The ribonuclease P protein component of Candidatus Saccharibacteria presents a chemically mixed site. Hydrophobic side chains lie among arginines and lysines, so a binder has to cover nonpolar surface while accommodating the positive charges around it.

Target sequence: MLASKYRFHSRGGVKYTYQKGKTIRTPKFSLVFAPNQRGKQRFAVVISKKVIKSAVGRNRVRRRIYEAIRLNLTEIPESNDYIFIVFSKDLKTMDFTEIEKLVLKLAEQAKIAKK

Starting nanobody (VHH): EVQLVESGGGVVQPGGSLRLSCAASGFDISISYLYWYRQAAGIERELIASILFEEFTKYVDSVKGRFTISRDNSENTMYLQMNSLRAEDTGLYYCAKDYVDGNTILPVGTKSYLVWGQGTLVTVSS

Modelled complex:
Amino acid sequence: MLASKYRFHSRGGVKYTYQKGKTIRTPKFSLVFAPNQRGKQRFAVVISKKVIKSAVGRNRVRRRIYEAIRLNLTEIPESNDYIFIVFSKDLKTMDFTEIEKLVLKLAEQAKIAKK
Amino acid sequence: EVQLVESGGGVVQPGGSLRLSCAASGFDISISYLYWYRQAAGIERELIASILFEEFTKYVDSVKGRFTISRDNSENTMYLQMNSLRAEDTGLYYCAKDYVDGNTILPVGTKSYLVWGQGTLVTVSS
Repeated sequence: MLASKYRFHSRGGVKYTYQKGKTIRTPKFSLVFAPNQRGKQRFAVVISKKVIKSAVGRNRVRRRIYEAIRLNLTEIPESNDYIFIVFSKDLKTMDFTEIEKLVLKLAEQAKIAKK
Repeated sequence: EVQLVESGGGVVQPGGSLRLSCAASGFDISISYLYWYRQAAGIERELIASILFEEFTKYVDSVKGRFTISRDNSENTMYLQMNSLRAEDTGLYYCAKDYVDGNTILPVGTKSYLVWGQGTLVTVSS
């Protein structure tokens, strides 16, 4: 599980990052990324009830995304805040390695933007 | 089939207000990225506002504080409330939605991957 120091949850903080950040998307989810002054990464996961109705389902997807981030943290540029915005309930049940591939694809875009 | 139909354009004096509507059919606006673009004579269409869900909105600096993007999911319709209009706001206003196919990864608002309405004309003249 991704340690809590890498997470942020406040609506104000999420909204601020969204307003500042660049957004890239796929059919299943979007990544917002914005520089921060903290020297380390922070992550949020946003899942609308319109996409996944049950709280249990939303918590499952959130945990799977955080685990994919934890396992690949060294590939994700430091000093950015990140928001994963979920559009697909497939993330509840799809193969975990596919979630990791999507996280890595999006992290590559953040590396390009950093350079 | 996906369709977007803009309405609400017209002639207005500087400082005035207009509300544009974008009626959508063939898709669910509640889970879609939606956009307003405008095109002044002789320049490319520019993104001016976007909305995702009810809470994620963005605006270009030139309209921030004056324009408000919103939607009514029960009517499958997006809106642009335009206040404090200026002569430079004159142009053809388009609504748009993302068309994303396969495994494509795109910046939000990439013009070549949007489905467009026909446009509604806004003229701000003194």

Numbering is sequential along each chain. All structures and binding changes here are a computational model's predictions, not observations. Each variant is compared with the parent sequence, the best design up to that point.

## Variant 1: P107H

As a result of P107H in CDR3, predicted affinity increases. Histidine, like proline, only grazes target Thr23 and Ile24, so its contacts do not explain the gain. Packing shifts elsewhere, with binder Tyr33 reaching target Thr23, perhaps because the loop settles differently. This variant becomes the parent sequence.

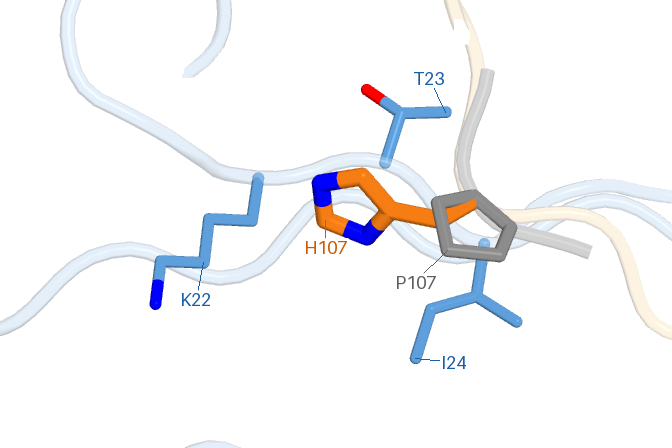
P107H is shown with the old side chain in gray, the new one in orange, and target Lys22, Thr23 and Ile24 in blue. Only one of the repeated predictions is pictured each time, with dashes for its possible hydrogen bonds; the text counts only contacts that most of the models share.

## Variant 2: G109N

G109N in CDR3 likely disfavors complex formation, according to the model. Neither residue makes a lasting target contact. Glycine may allow a loop conformation that is harder for asparagine to adopt, and it stays.

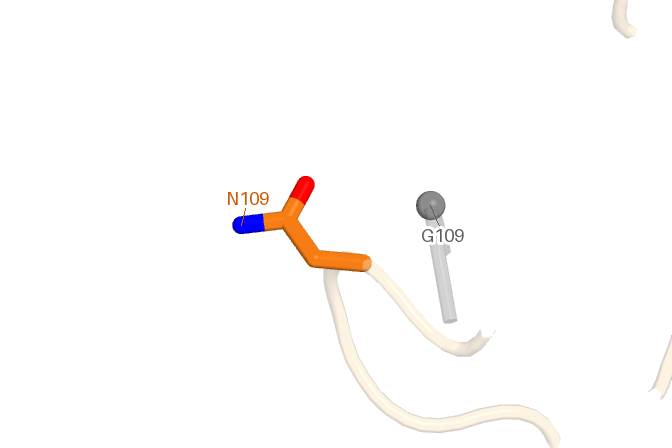
G109N is shown with no target residue close enough to draw.

## Variant 3: L106V and H107P

There is reason to expect that L106V with H107P makes binding neither stronger nor weaker. Valine keeps leucine's backbone hydrogen bond to target Arg25, and the restored proline skims target Thr23 and Ile24 as histidine does. The contacts leave unclear why reverting position 107 costs nothing here. The parent sequence stands.

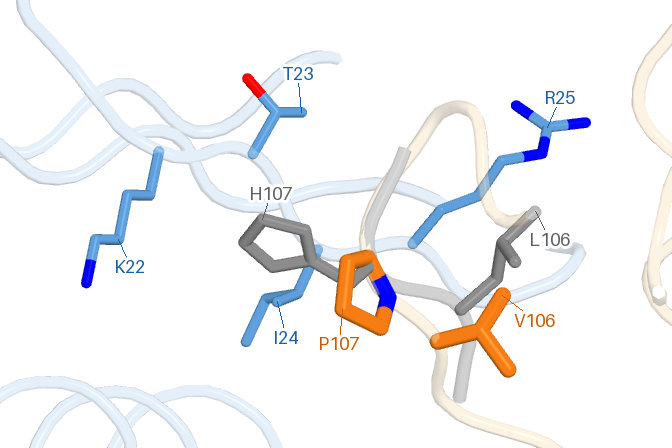
L106V and H107P appear beside target Lys22 through Arg25.

## Variant 4: V100D and D101V

The CDR3 pair V100D and D101V seems to hurt predicted binding. Binder Val100 rests against target Arg25, Thr26 and Pro27, whereas aspartate only brushes Pro27. Position 101 stays marginal either way. Lost nonpolar packing is a plausible cause, though neither mutation is isolated, and both are dropped.

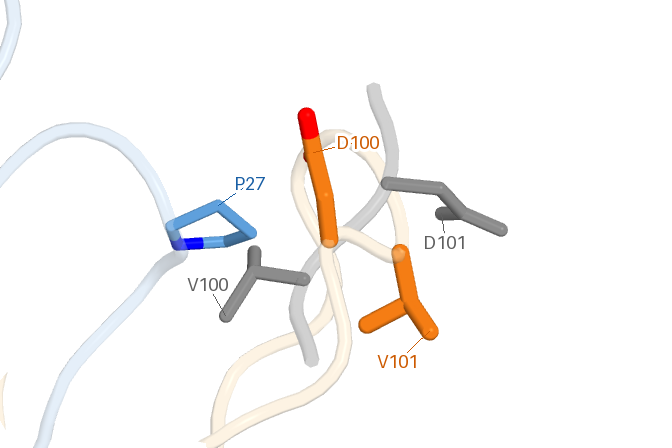
V100D and D101V appear near target Pro27, with the old binder laid onto the new pose.

## Variant 5: F53S and N103Q

F53S with N103Q seems to diminish modelled affinity. In CDR2, Phe53 covers target Ser48, Ile85 and Phe87, while the small, polar serine holds none of them. In CDR3, either amide at 103 scarcely reaches target Lys105. Uncovering the hydrophobic patch is the likelier cost, and neither mutation is kept.

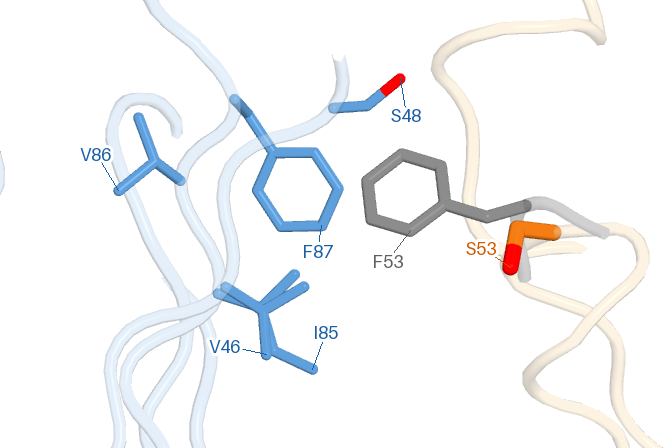
F53S is shown with target Val46, Ser48, Ile85, Val86 and Phe87.

## Variant 6: E55Q and I105S

As a result of E55Q and I105S, predicted affinity decreases sharply. Glu55 in CDR2 lies against target Lys15, but glutamine merely grazes target Val46. Ile105 in CDR3 packs against target Lys105 and Gln109, which serine hardly reaches. Either loss of packing could contribute, and the pair is discarded.

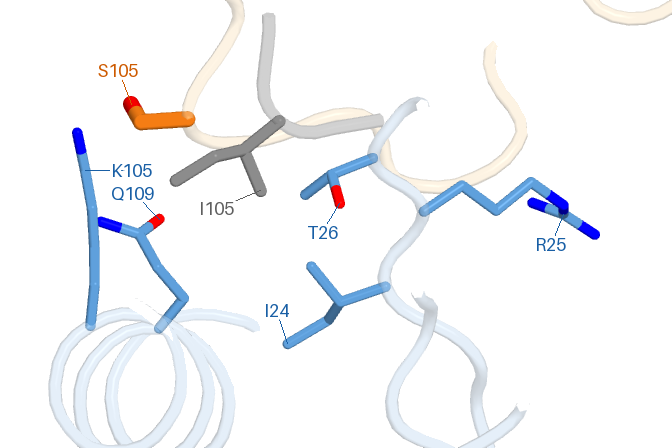
I105S is shown among target Ile24, Arg25, Thr26, Lys105 and Gln109.

## Variant 7: D98L and I105L

D98L with I105L, both in CDR3, is predicted to disfavor complex formation strongly. In the parent sequence, Asp98 forms a salt bridge with target Arg25, and Ile105 meets target Lys105 and Gln109. The variant cannot be placed reliably, so its contacts are unknown. Leucine cannot form a salt bridge, which makes D98L the main suspect. Neither is retained.

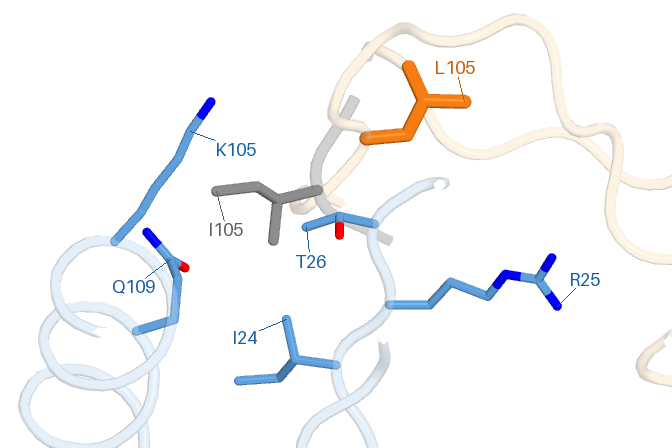
I105L appears near target Ile24, Lys105 and Gln109, with the variant laid onto the earlier design's pose.

## Variant 8: I105V

There is reason to expect that I105V leaves binding about as strong as before. Valine preserves the packing against target Lys105 and Gln109, suggesting that a smaller aliphatic group suffices. Elsewhere, binder Tyr33 loses its hydrogen bond to target Ser30 without evident cost. The parent sequence keeps isoleucine.

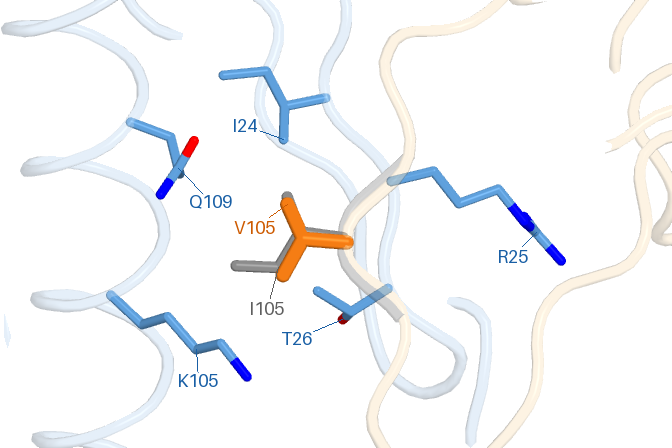
I105V is shown among target Ile24, Arg25, Thr26, Lys105 and Gln109.

## Variant 9: Y33L and F53P

Combining Y33L and F53P seems to hurt predicted binding badly. Tyr33 in CDR1 contacts target Thr23, Arg25 and Phe87 and hydrogen-bonds to target Ser30, while binder Phe53 spans target Ser48, Ile85 and Phe87. Each replacement retains only Phe87. New contacts elsewhere with target Tyr18 and Arg11 apparently cannot make up for two aromatic rings, and the pair is dropped.

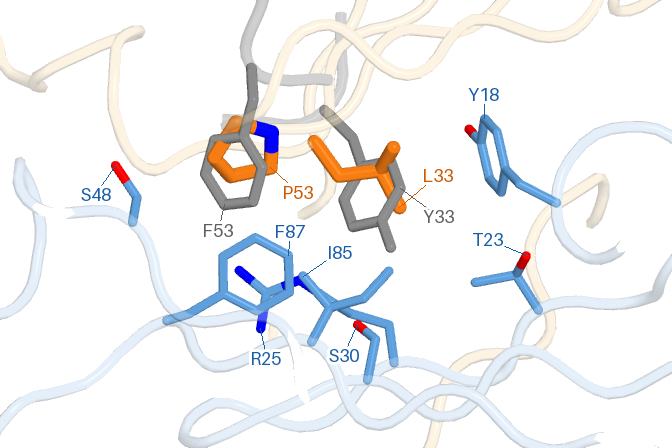
Y33L and F53P appear with target Thr23, Arg25, Ser30, Ser48, Ile85 and Phe87.

## Variant 10: Y33T and I105L

Y33T with I105L seems to diminish computed affinity. Threonine reduces the tyrosine's contacts to a faint touch on target Arg25. Leucine keeps isoleucine's packing against target Lys105 and Gln109 and adds target Ile24, so the missing ring is the more probable cause. The parent sequence is unchanged.

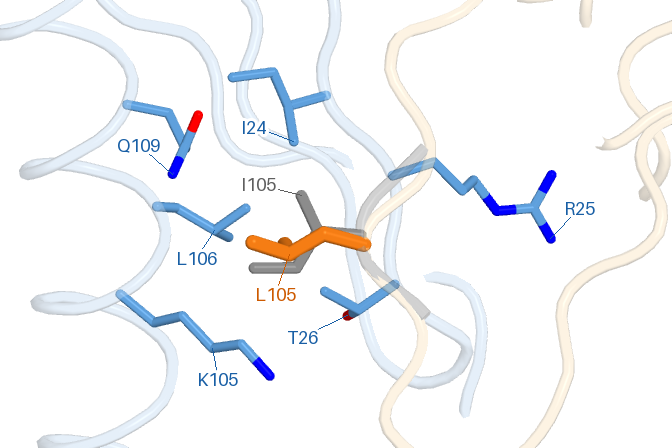
I105L is shown with target Ile24, Thr26, Lys105, Leu106 and Gln109.

## Variant 11: T57I and L106Y

As a result of T57I in CDR2 and L106Y in CDR3, predicted affinity increases. Both positions keep their backbone hydrogen bonds, to target Gln19 and Arg25 respectively. Tyrosine also lies against Arg25, while binder Asp98 stops packing there but keeps its salt bridge. Aromatic rings pair well with arginine's flat, charged end, which may explain the gain, although Ile57 could contribute. Both are carried forward.

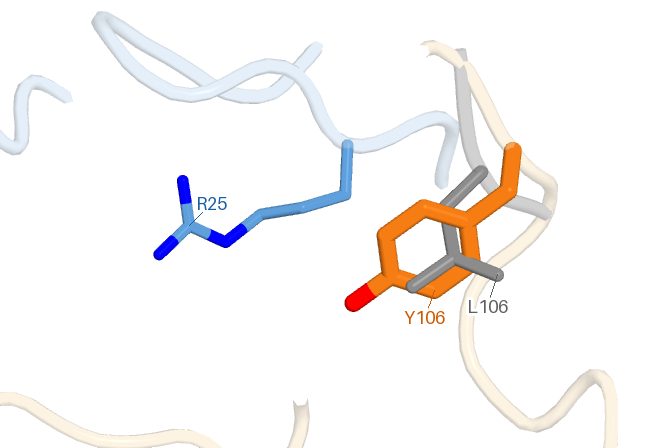
L106Y is shown beside target Arg25.

## Variant 12: D98E

D98E likely favors complex formation, according to the model. Both acids form a salt bridge with target Arg25, and no new contact appears. Glutamate's extra methylene may let the charges meet with less strain. Glu98 joins the parent sequence.

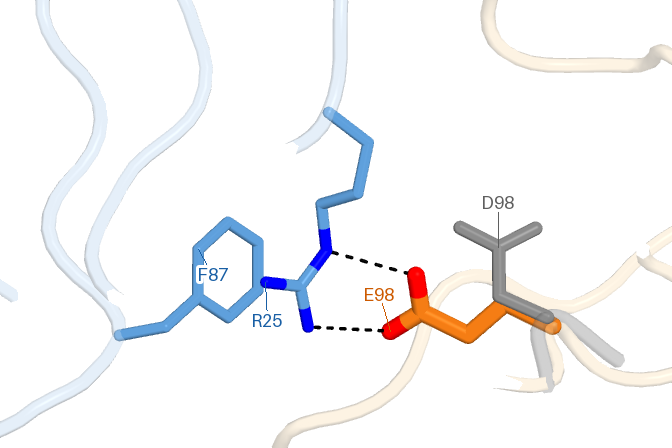
D98E is shown with target Arg25 and Phe87.

## Variant 13: Y33F

There is reason to expect that Y33F makes binding weaker. Phenylalanine still sits against target Arg25 and Phe87 and adds target Thr23, but cannot hydrogen-bond to target Ser30. The hydroxyl therefore appears useful, though that bond may not be the whole reason, since it lapses harmlessly in variant 8. Tyrosine stays.

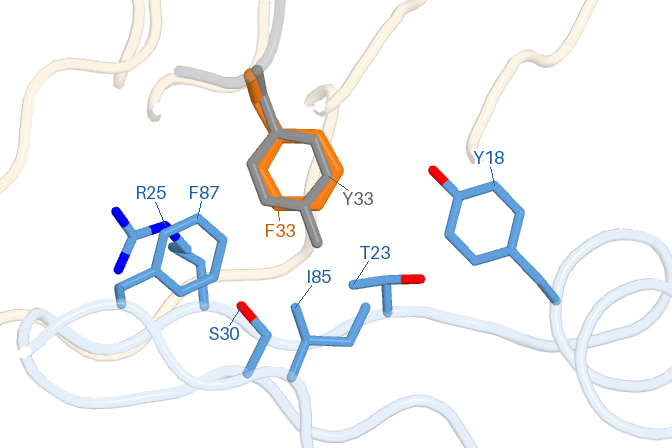
Y33F is shown among target Tyr18, Thr23, Arg25, Ser30, Ile85 and Phe87.

## Variant 14: Y33F and G109N

Pairing Y33F with G109N seems to hurt modelled binding severely. Phenylalanine again gives up the bond to target Ser30, binder Asn109 finds no stable partner, and binder Val100 loses its packing against target Arg25. Each mutation is unfavorable alone, and their costs plausibly accumulate. Neither is adopted.

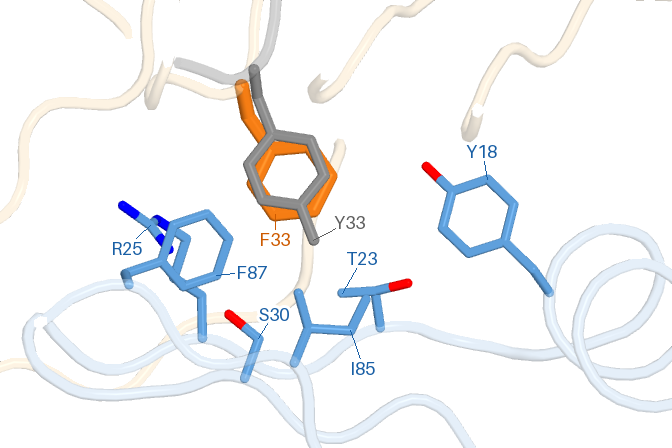
Y33F appears with target Thr23, Arg25, Ser30 and Phe87.

## Variant 15: E55I and Y113N

E55I with Y113N seems to enhance predicted affinity. Glu55, salt-bridged to target Arg11 in the starting model, only grazes target Val46 in the parent sequence. Isoleucine packs against target Arg11 and Lys15, presumably along their hydrocarbon stems. Position 113 in CDR3 has no persistent target contact either way, though an indirect effect is possible. Both mutations are carried forward.

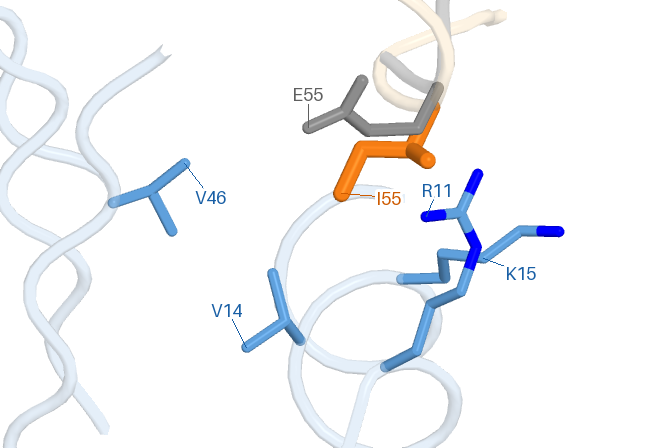
E55I is shown with target Arg11, Val14, Lys15 and Val46.

## Variant 16: V108E

As a result of V108E in CDR3, computed affinity decreases steeply. Glutamate keeps valine's backbone bond and packing with target Thr23 and even adds a hydrogen bond to it, while binder Val100 loses its packing against target Arg25. These contacts hardly explain so large a drop, which may reflect the cost of partly burying a charge. Valine stays.

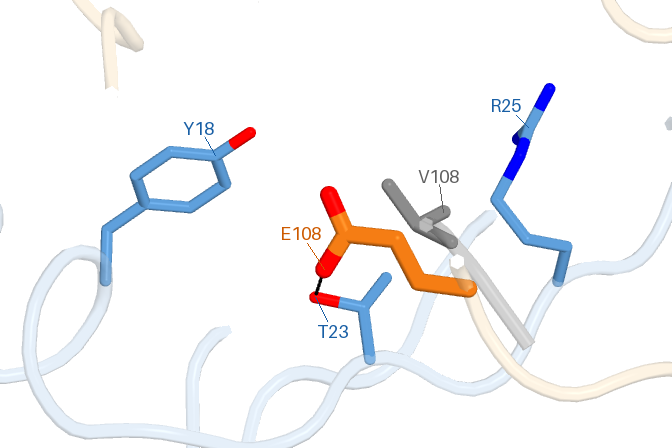
V108E is shown with target Tyr18, Thr23 and Arg25.

## Variant 17: Y106I and H107L

Y106I with H107L is predicted to disfavor complex formation heavily. Isoleucine keeps the backbone bond to target Arg25 but loses the ring's packing, and leucine gives up the contact that histidine now makes with target Ile24. Binder Glu98 also loses its salt bridge. A loosened hold around Arg25 may be responsible, but the two mutations cannot be separated. Both are dropped.

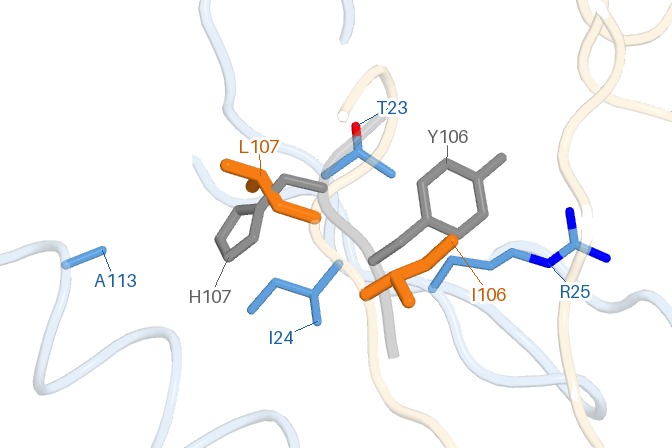
Y106I and H107L appear with target Thr23, Ile24, Arg25 and Ala113.

## The resulting design

The best design is variant 15, which carries E55I, T57I, D98E, L106Y, P107H and Y113N. It is predicted to bind far better than the starting nanobody, with a confidently modelled interface.

Final sequence: EVQLVESGGGVVQPGGSLRLSCAASGFDISISYLYWYRQAAGIERELIASILFEIFIKYVDSVKGRFTISRDNSENTMYLQMNSLRAEDTGLYYCAKEYVDGNTIYHVGTKSNLVWGQGTLVTVSS

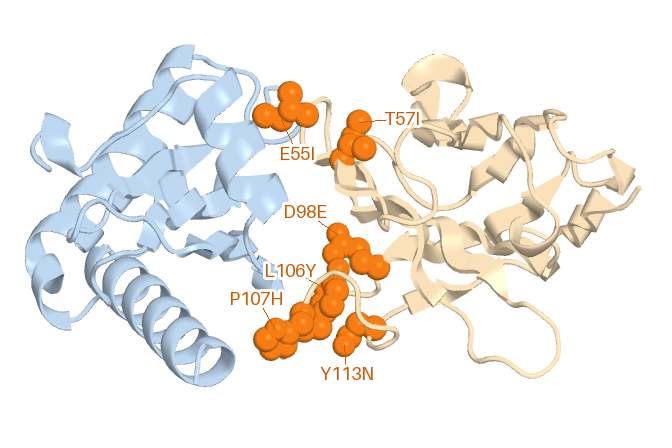
The final complex shows the target in pale blue and the binder in pale orange, with side chains that differ from the start as orange spheres.

## What this target wants

Around target Arg25, the predictions favor an acid at binder position 98, preferably glutamate, together with Tyr33, Tyr106 and nonpolar Val100. Binder positions 106 and 108 pair through their backbones with the target strand at Arg25 and Thr23. Valine suits 108, glycine suits 109, and isoleucine or valine serves at 105. Histidine is favored at 107, though its advantage may depend on its neighbors.

In CDR2, the predictions favor hydrophobic side chains: Phe53 by target Ile85 and Ile55 against target Arg11 and Lys15. Binder Leu52, Phe56 and Lys58 extend the interface over target Phe87 and Tyr18, but are never varied.

The predictions argue against shrinking the rings at binder positions 33, 53 and 106, removing the Tyr33 hydroxyl or the charge at 98, placing serine at 105, and putting acids at 100 or 108, although several of these lessons rest on paired mutations. Even on this basic surface, negative charge appears to pay only where it has a well-placed partner.